Edits to a minibinder designed against Veillonella rubrerythrin

The target was rubrerythrin from Veillonella, possibly a single domain of the protein.

Target sequence: MNLHGIAKGKSFEKTIEMLKNAEINGANQYFTMYFLAKELGYDAIADAIYKNAAEDAAHGGIYSHLLGDGPATKEDFIKMVINFYKAEASADTILAKLADEVRHSNEEGAHKIAELIEHSIPEELDHAKRLEEAMSACGVEF

Starting binder sequence: MVEYYKKLVKNMSDKQKLLFAYIAAYYGMPNGMSPEDILEILEEAARLAKDPEIKKKLEEVIEIVKKRFFN

Computed backbone of the complex, before any changes:
């Protein structure tokens, strides 16, 4: 059964939207807690929070699929994977430029915020590498 | 979606246009925009920007997007 968009126009569409939002918002709240847990040195709690956040985000993705979000076909899915790869591969230029603009604000905290943006760049580049390896393993040309 | 963002950009300061352009260029596709849509929005931002330095930075982002997705 193709479940993509199956909730659209149904009596339960709003319920599925509420489930999606609850999972996504909850996952994001877990990630704010993760950031603080790491700063406070609560590593075991941070690890649990990270895993819980990932599962809730995935639940939200399922509900988004039922609402018709995301790719509808294999072709569209492959195109999205390639485009995500291309976007993330630019992290060391585009995100660096964004961080530089933030850093040049005269506002309190600008340098620290710019550093946080810059600290994400290696992880974003690693996302691109992981997608490249996965596409290669699956025979997806890009 | 493109027309919505073009209206949004019109109401932004030049600095806001630039910050938005960096975000759209990097995160636009994960948020459902095509490379073509992103480019159109960025070109509108550059057209509307008045500050020459900001306009130059917007053109640099446009070239990155063109090189990344249209070559």
């Amino acid at each position: 059964m193709n479940l993509h968009g199956i909730a659209k126009g149904k009596s339960f569409e709003k319920t599925i939207e509420m489930l999606k939002n609850a999972e996504i918002n909850g996952a994001n709240q877990y990630f704010t807690m993760y950031f603080l847990a790491k700063e406070l040195g609560y590593d075991a709690i941070a690890d649990a929070i990270y895993k819980n956040a990932a599962e809730d985000a995935a639940h939200g993705g399922i509900y988004s699929h039922l609402l018709g979000d995301g790719p509808a076909t294999k072709e569209d899915f492959i195109k999205m994977v390639i485009n995500f790869y291309k976007a993330e591969a630019s992290a060391d230029t585009i995100l660096a430029k964004l961080a530089d603009e933030v850093r040049h604000s005269n506002e309190e905290g600008a340098h620290k915020i710019a550093e946080l943006i810059e600290h994400s760049i290696p992880e974003e580049l690693d996302h691109a590498k992981r997608l490249e390896e996965a596409m290669s393993a699956c025979g997806v040309e890009f | 979606m493109v027309e919505y963002y073009k209206k949004l950009v019109k109401n932004m300061s030049d600095k806001q246009k630039l910050l938005f352009a960096y975000i759209a260029a990097y995160y636009g596709m994960p948020n459902g925009m095509s490379p073509e849509d992103i480019l159109e929005i960025l070109e509108e931002a550059a057209r509307l920007a008045k500050d020459p330095e900001i306009k130059k930075k917007l053109e640099e982002v446009i070239e990155i997007v063109k090189k990344r997705f249209f070559n």

All structures and binding effects described here were predicted by computation, and none was measured.

The first variant made two edits to the starting binder, Tyr22→Phe and Arg68→Gln. Tyr22 had rested against target Ile94, Lys97, Leu98 and Glu101, while Arg68 had touched Ala89 and Ser90 and hydrogen-bonded to the backbone of Lys86 and Ala89. The variant was predicted to bind worse, so the start remained the working design. Phe22 kept the same neighbours, but Gln68 reached only Lys86, and binder Glu60 lost its salt bridge to target Lys97. The shorter reach at position 68 may have contributed.

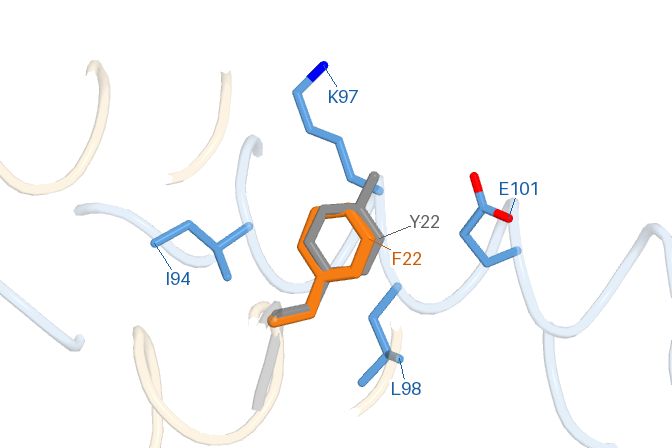
Tyr22→Phe beside target Ile94, Lys97, Leu98 and Glu101, with the old side chain in gray, the new one in orange and target residues in blue. Each close-up shows one of several predicted models, with close polar atoms joined by dashes; the discussion ignores those that don't recur across predictions.

Tyr26→Phe and Pro30→His both lay in the binder's second helix. Tyr26 had contacted target Ala87, Glu88, Ala91, Leu95 and Glu124, hydrogen-bonding to the last, and Pro30 had touched Phe84. Predicted affinity increased greatly, and this became the working design. Phe26 added Ser90 and Ile94 to its contacts, while binder Tyr27 left Leu95 and took over the bond to Glu124. His30 stayed against Phe84 and hydrogen-bonded to Glu88. A less polar ring in a partly hydrophobic site and a new polar partner for Glu88 could both have helped.

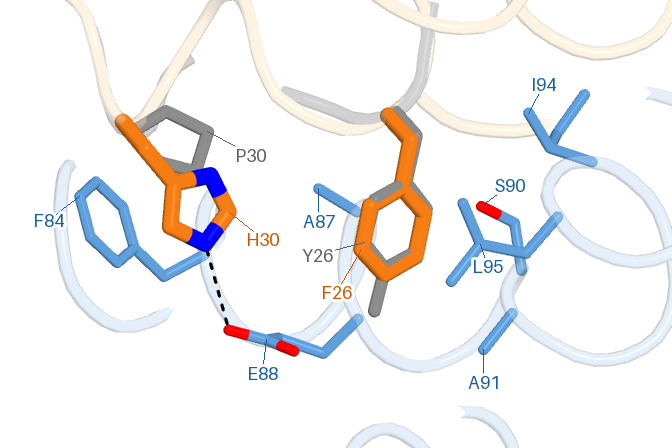
Tyr26→Phe and Pro30→His with target Phe84, Ala87, Glu88, Ala91, Ile94 and Leu95.

In the binder's fourth helix, Arg68→Met and Phe69→Tyr replaced residues that now touched target Lys86 and Ser90, and Asn83, Lys86 and Ala87, respectively. The pair was predicted to bind better and was carried forward. Met68 lay against Ser90 and Ile94, with a backbone hydrogen bond to Lys86, and Tyr69 kept Asn83 and Lys86. Binder Tyr27 returned from Glu124 to Leu95, Phe26 left Ile94, and the Glu60 salt bridge was lost. Methionine plausibly suited the site by covering Ile94 without placing a positive charge near Lys86.

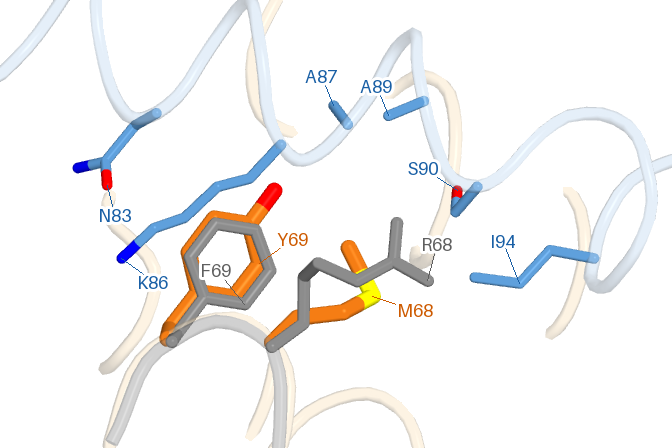
Arg68→Met and Phe69→Tyr with target Asn83, Lys86, Ala87, Ser90 and Ile94.

Tyr27→Met and Met68→Trp altered the binder residues resting on target Leu95 and on Ser90 and Ile94, respectively. Predicted affinity decreased sharply, and neither edit was kept. Met27 made no lasting contact, Trp68 lay against Lys86 and Ala89 instead, and binder Ile23 lost its contact with Leu98. Reduced coverage of three hydrophobic target residues was a likely cause.

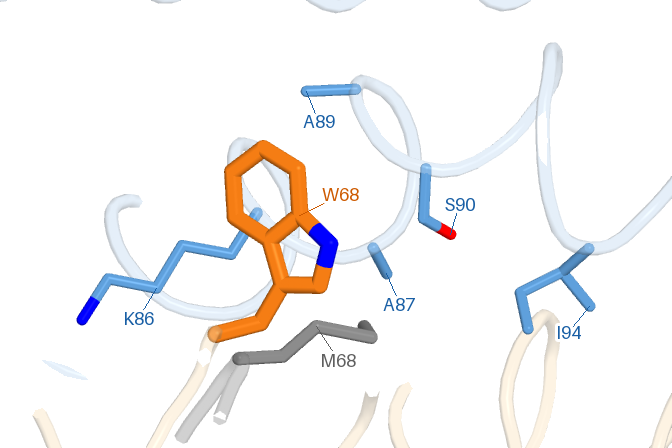
Met68→Trp near target Lys86, Ala89, Ser90 and Ile94.

Another variant combined Lys15→Asn, Leu19→Ile, Pro35→Ala and Lys57→Glu. Lys15 had grazed target Glu101 and Ser105, Leu19 had touched Glu101, Pro35 had grazed Asn83, and Lys57 had formed a salt bridge with Glu101. It was predicted to bind worse and was set aside. Asn15 hydrogen-bonded to Glu101 and Ile19 added Leu98, while Ala35 made no stable contact. Glu57 put a negative charge beside Glu101, and this switch from attraction to repulsion may have outweighed the gains.

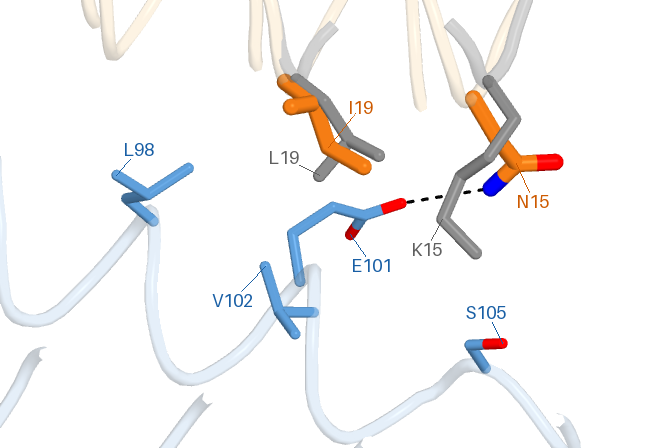
Leu19→Ile and Lys15→Asn near target Leu98, Glu101, Val102 and Ser105.

Lys15→Phe, Met29→Val, Ala46→His and Glu60→Asp were then made together. Lys15 had only brushed target Glu101 and Ser105, Met29 had rested on Asn83 and Phe84, Ala46 had no stable contact, and Glu60 had skimmed Lys97. Predicted affinity increased, and all four entered the working design. Phe15 settled against Glu101 and Ser105, and Val29 kept both of methionine's neighbours, while His46 and Asp60 stayed clear of the target. Binder Leu19 shifted from Glu101 to Leu98, and Pro35 closed on Asn83. Fuller packing around the new ring was a plausible explanation, although no edit was isolated.

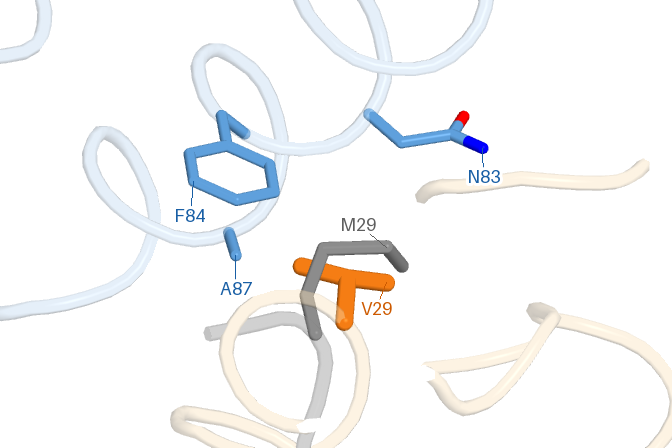
Met29→Val beside target Asn83, Phe84 and Ala87.

Val2→Ala and Asn71→Ser changed residues at the two ends of the binder, neither in regular contact with the target. Predicted affinity was essentially unchanged, and the working design stood. The replacements also made no stable contacts, consistent with these positions contributing little.

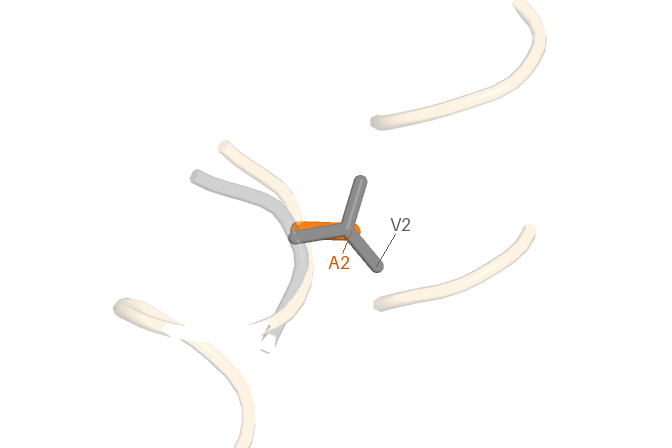
Val2→Ala, with no target residue close enough to draw.

Ile38→Val and Lys56→Arg, in the binder's third and fourth helices, also replaced residues without lasting target contacts. The variant was predicted to bind about as well and was not adopted. Both new residues stayed off the interface, and binder Met68 traded target Ser90 for Lys86. These conservative substitutions apparently disturbed little.

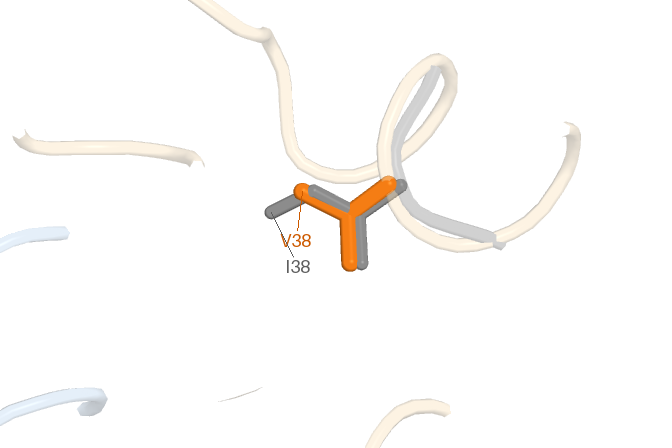
Ile38→Val, with no target residue near enough to be shown.

Tyr22→Gln and Ile64→Pro involved two binder residues that shared target Ile94 and Lys97, with Tyr22 also covering Leu98. This variant was predicted to bind much worse and was dropped. Gln22 retained only Leu98, and Pro64 scarcely reached Ile94. Much of the nonpolar packing there was gone, and proline, which cannot donate a backbone hydrogen bond, may also have distorted the fourth helix.

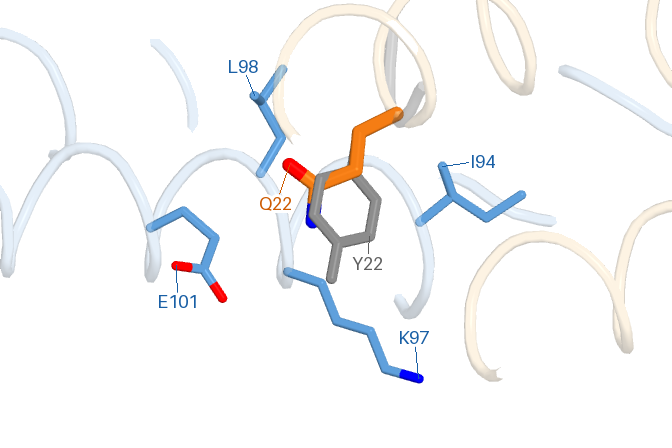
Tyr22→Gln with target Ile94, Lys97, Leu98 and Glu101.

Phe15→Arg, Phe26→His, Lys57→Tyr and Ile64→Tyr came next. Phe15 had touched target Glu101 and Ser105, and Phe26 had contacted Ala87, Glu88, Ala91, Leu95 and Glu124. Lys57 had paired with Glu101, and Ile64 had rested on Ile94 and Lys97. Predicted affinity decreased, leaving the working design in place. Arg15 formed a salt bridge with Glu101, but Tyr57 lost contact. His26 hydrogen-bonded to Ser90, Glu124 and the Ala87 backbone. Tyr64 lay on Ser90, Thr93 and Ile94, while binder Ala25 and Met68 both left Ile94. The new polar bonds may not have repaid the cost of shedding water and the lost packing.

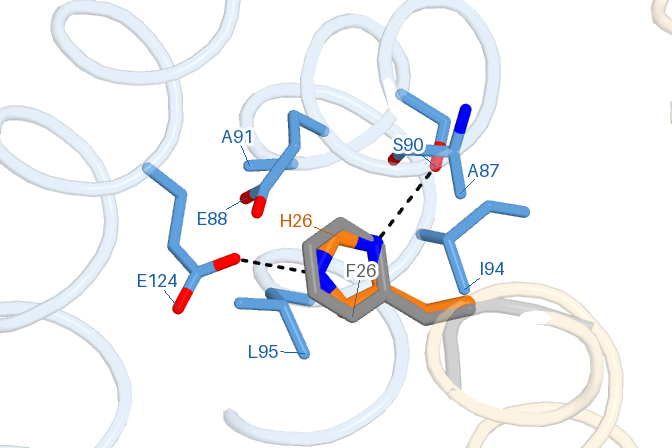
Phe26→His among target Ala87, Ser90, Ala91, Leu95 and Glu124.

Val29→Leu was paired with Lys57→Tyr. Val29 had touched target Asn83 and Phe84, and Lys57 had supplied the salt bridge to Glu101. The result was predicted to bind worse and was not retained. Leu29 kept the same neighbours, although binder Pro35 lost Asn83, and Tyr57 only grazed Glu101. Loss of the salt bridge was a likely factor, as in the other variants that replaced Lys57.

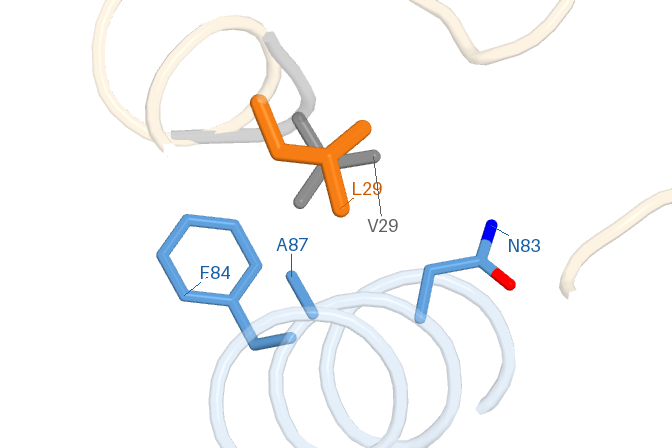
Val29→Leu beside target Asn83, Phe84 and Ala87.

A further variant carried Leu19→Trp, Tyr22→Trp, Pro35→Gln and Tyr69→His. Leu19 had touched target Leu98, and Tyr22 had covered Ile94, Lys97 and Leu98. Pro35 and Tyr69 had both met Asn83, with Tyr69 also on Lys86. A large decrease in affinity was predicted, and the edits were discarded. Trp19 extended to Val102 and Ser105, and Trp22 kept tyrosine's neighbours, but binder Phe15 lost both of its contacts. Gln35 lost contact, and His69 made only a backbone hydrogen bond to Lys86. The bulky rings may have crowded out Phe15 while the other edits weakened packing at Asn83.

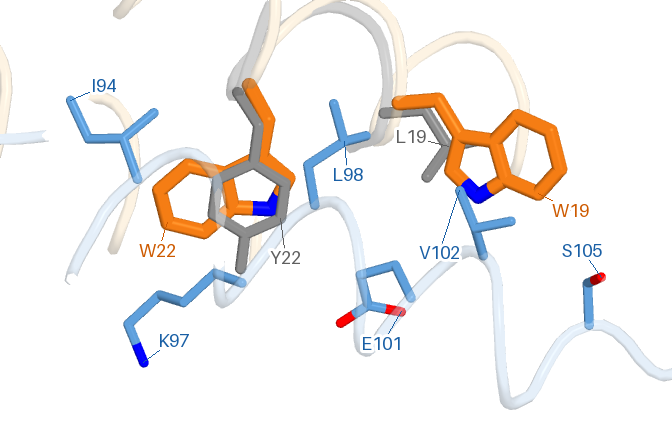
Tyr22→Trp and Leu19→Trp with target Ile94, Lys97, Leu98, Val102 and Ser105.

Ile23→Phe, His30→Asn, Met68→Ser and Tyr69→Met were applied together. Ile23 had touched target Leu98, and His30 had rested on Phe84 and hydrogen-bonded to Glu88. Met68 had covered Ser90 and Ile94, and Tyr69 had met Asn83 and Lys86. The combination was predicted to bind far worse and was not carried forward. Phe23 made no stable contact, Asn30 kept only Phe84, Ser68 merely brushed Lys86, and Met69 kept only Asn83. The losses at all four positions probably added up.

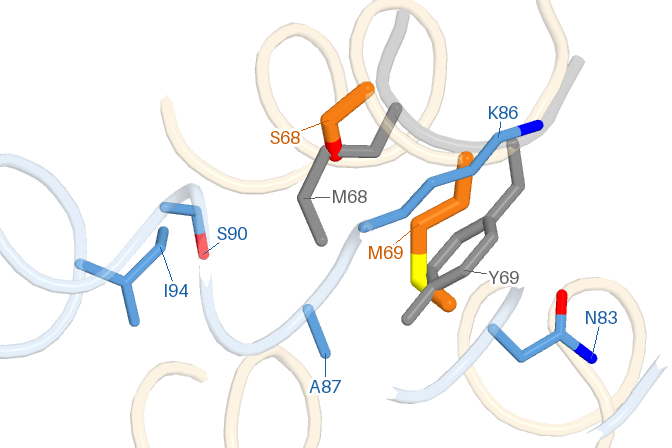
Tyr69→Met and Met68→Ser near target Asn83, Lys86, Ser90 and Ile94.

Phe26→Leu and Ile64→Glu replaced the binder ring lying among target Ala87, Glu88, Ala91, Leu95 and Glu124 and the side chain resting on Ile94 and Lys97. Predicted affinity decreased, so the working design was retained. Leu26 gained Ile94 but no longer reached either glutamate. Glu64 touched Thr93 and Ile94 without pairing with Lys97, and binder Ala25 left Ile94. Leucine may have filled its site less fully, and a carboxylate was probably a poor neighbour for Ile94.

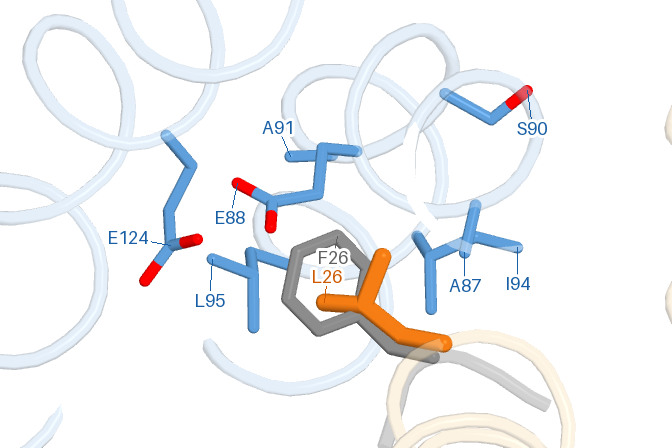
Phe26→Leu among target Ala87, Glu88, Ala91, Ile94, Leu95 and Glu124.

Phe15→Val and Met68→Phe changed the binder residues contacting target Glu101 and Ser105, and Ser90 and Ile94, respectively. This pair was predicted to bind worse and was left out. Val15 lost contact, Phe68 lay on Ala89 and Ser90, and binder Leu19 moved from Leu98 back to Glu101. Valine was probably too short, and the ring at 68, like tryptophan before it, missed Ile94.

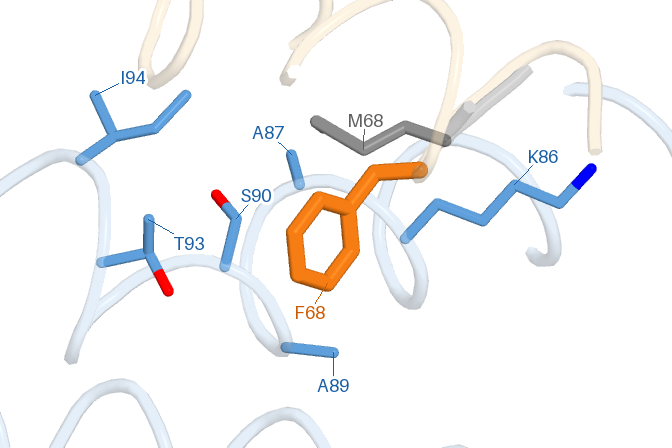
Met68→Phe near target Ala89, Ser90, Thr93 and Ile94.

Leu19→Trp and Tyr22→Glu altered two binder residues sharing target Leu98, with Tyr22 also on Ile94 and Lys97. Predicted affinity decreased greatly, and the working design was kept. No reliable bound arrangement emerged, so new contacts could not be assigned. Added bulk beside Leu98 and a charge in place of the ring were both possible causes.

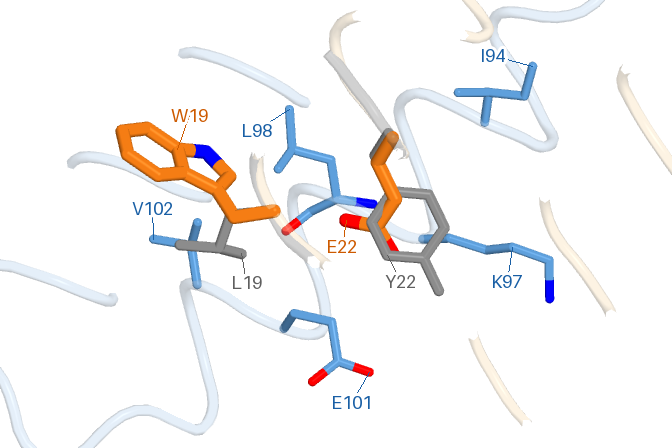
Leu19→Trp and Tyr22→Glu, laid onto the earlier design's pose, with target Ile94, Lys97, Leu98, Glu101 and Val102.

The best design overall carried Lys15→Phe, Tyr26→Phe, Met29→Val, Pro30→His, Ala46→His, Glu60→Asp, Arg68→Met and Phe69→Tyr. It was predicted to bind far better than the start, and its interface was modelled with confidence.

Final binder sequence: MVEYYKKLVKNMSDFQKLLFAYIAAFYGVHNGMSPEDILEILEEAHRLAKDPEIKKKLEDVIEIVKKMYFN

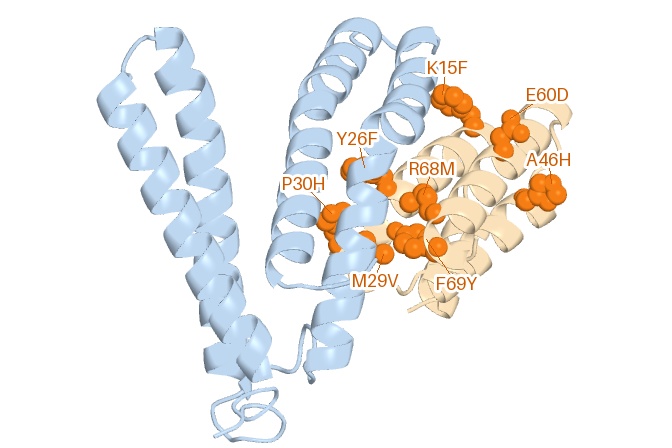
The final complex, with the target in pale blue, the binder in pale orange and side chains that differ from the start as orange spheres.

Because every variant combined edits, preferences at single positions remained inferences. The predictions favored nonpolar coverage of target Ile94, Leu95 and Leu98 by the binder's second and fourth helices. This came from tyrosine rings at 22 and 27, phenylalanine at 26, aliphatic side chains at 19, 23 and 64, and a flexible methionine at 68. At one end of the site, they favored binder His30 hydrogen-bonding to target Glu88, with Val29, Pro35 and Tyr69 around Asn83. At the other, they favored Phe15 and a positive Lys57 against target Glu101. They disfavored variants with polar or charged replacements at 22, 26 or 64, proline at 64, tryptophan at 19, a ring or short polar side chain at 68, or loss of the positive charge at 57.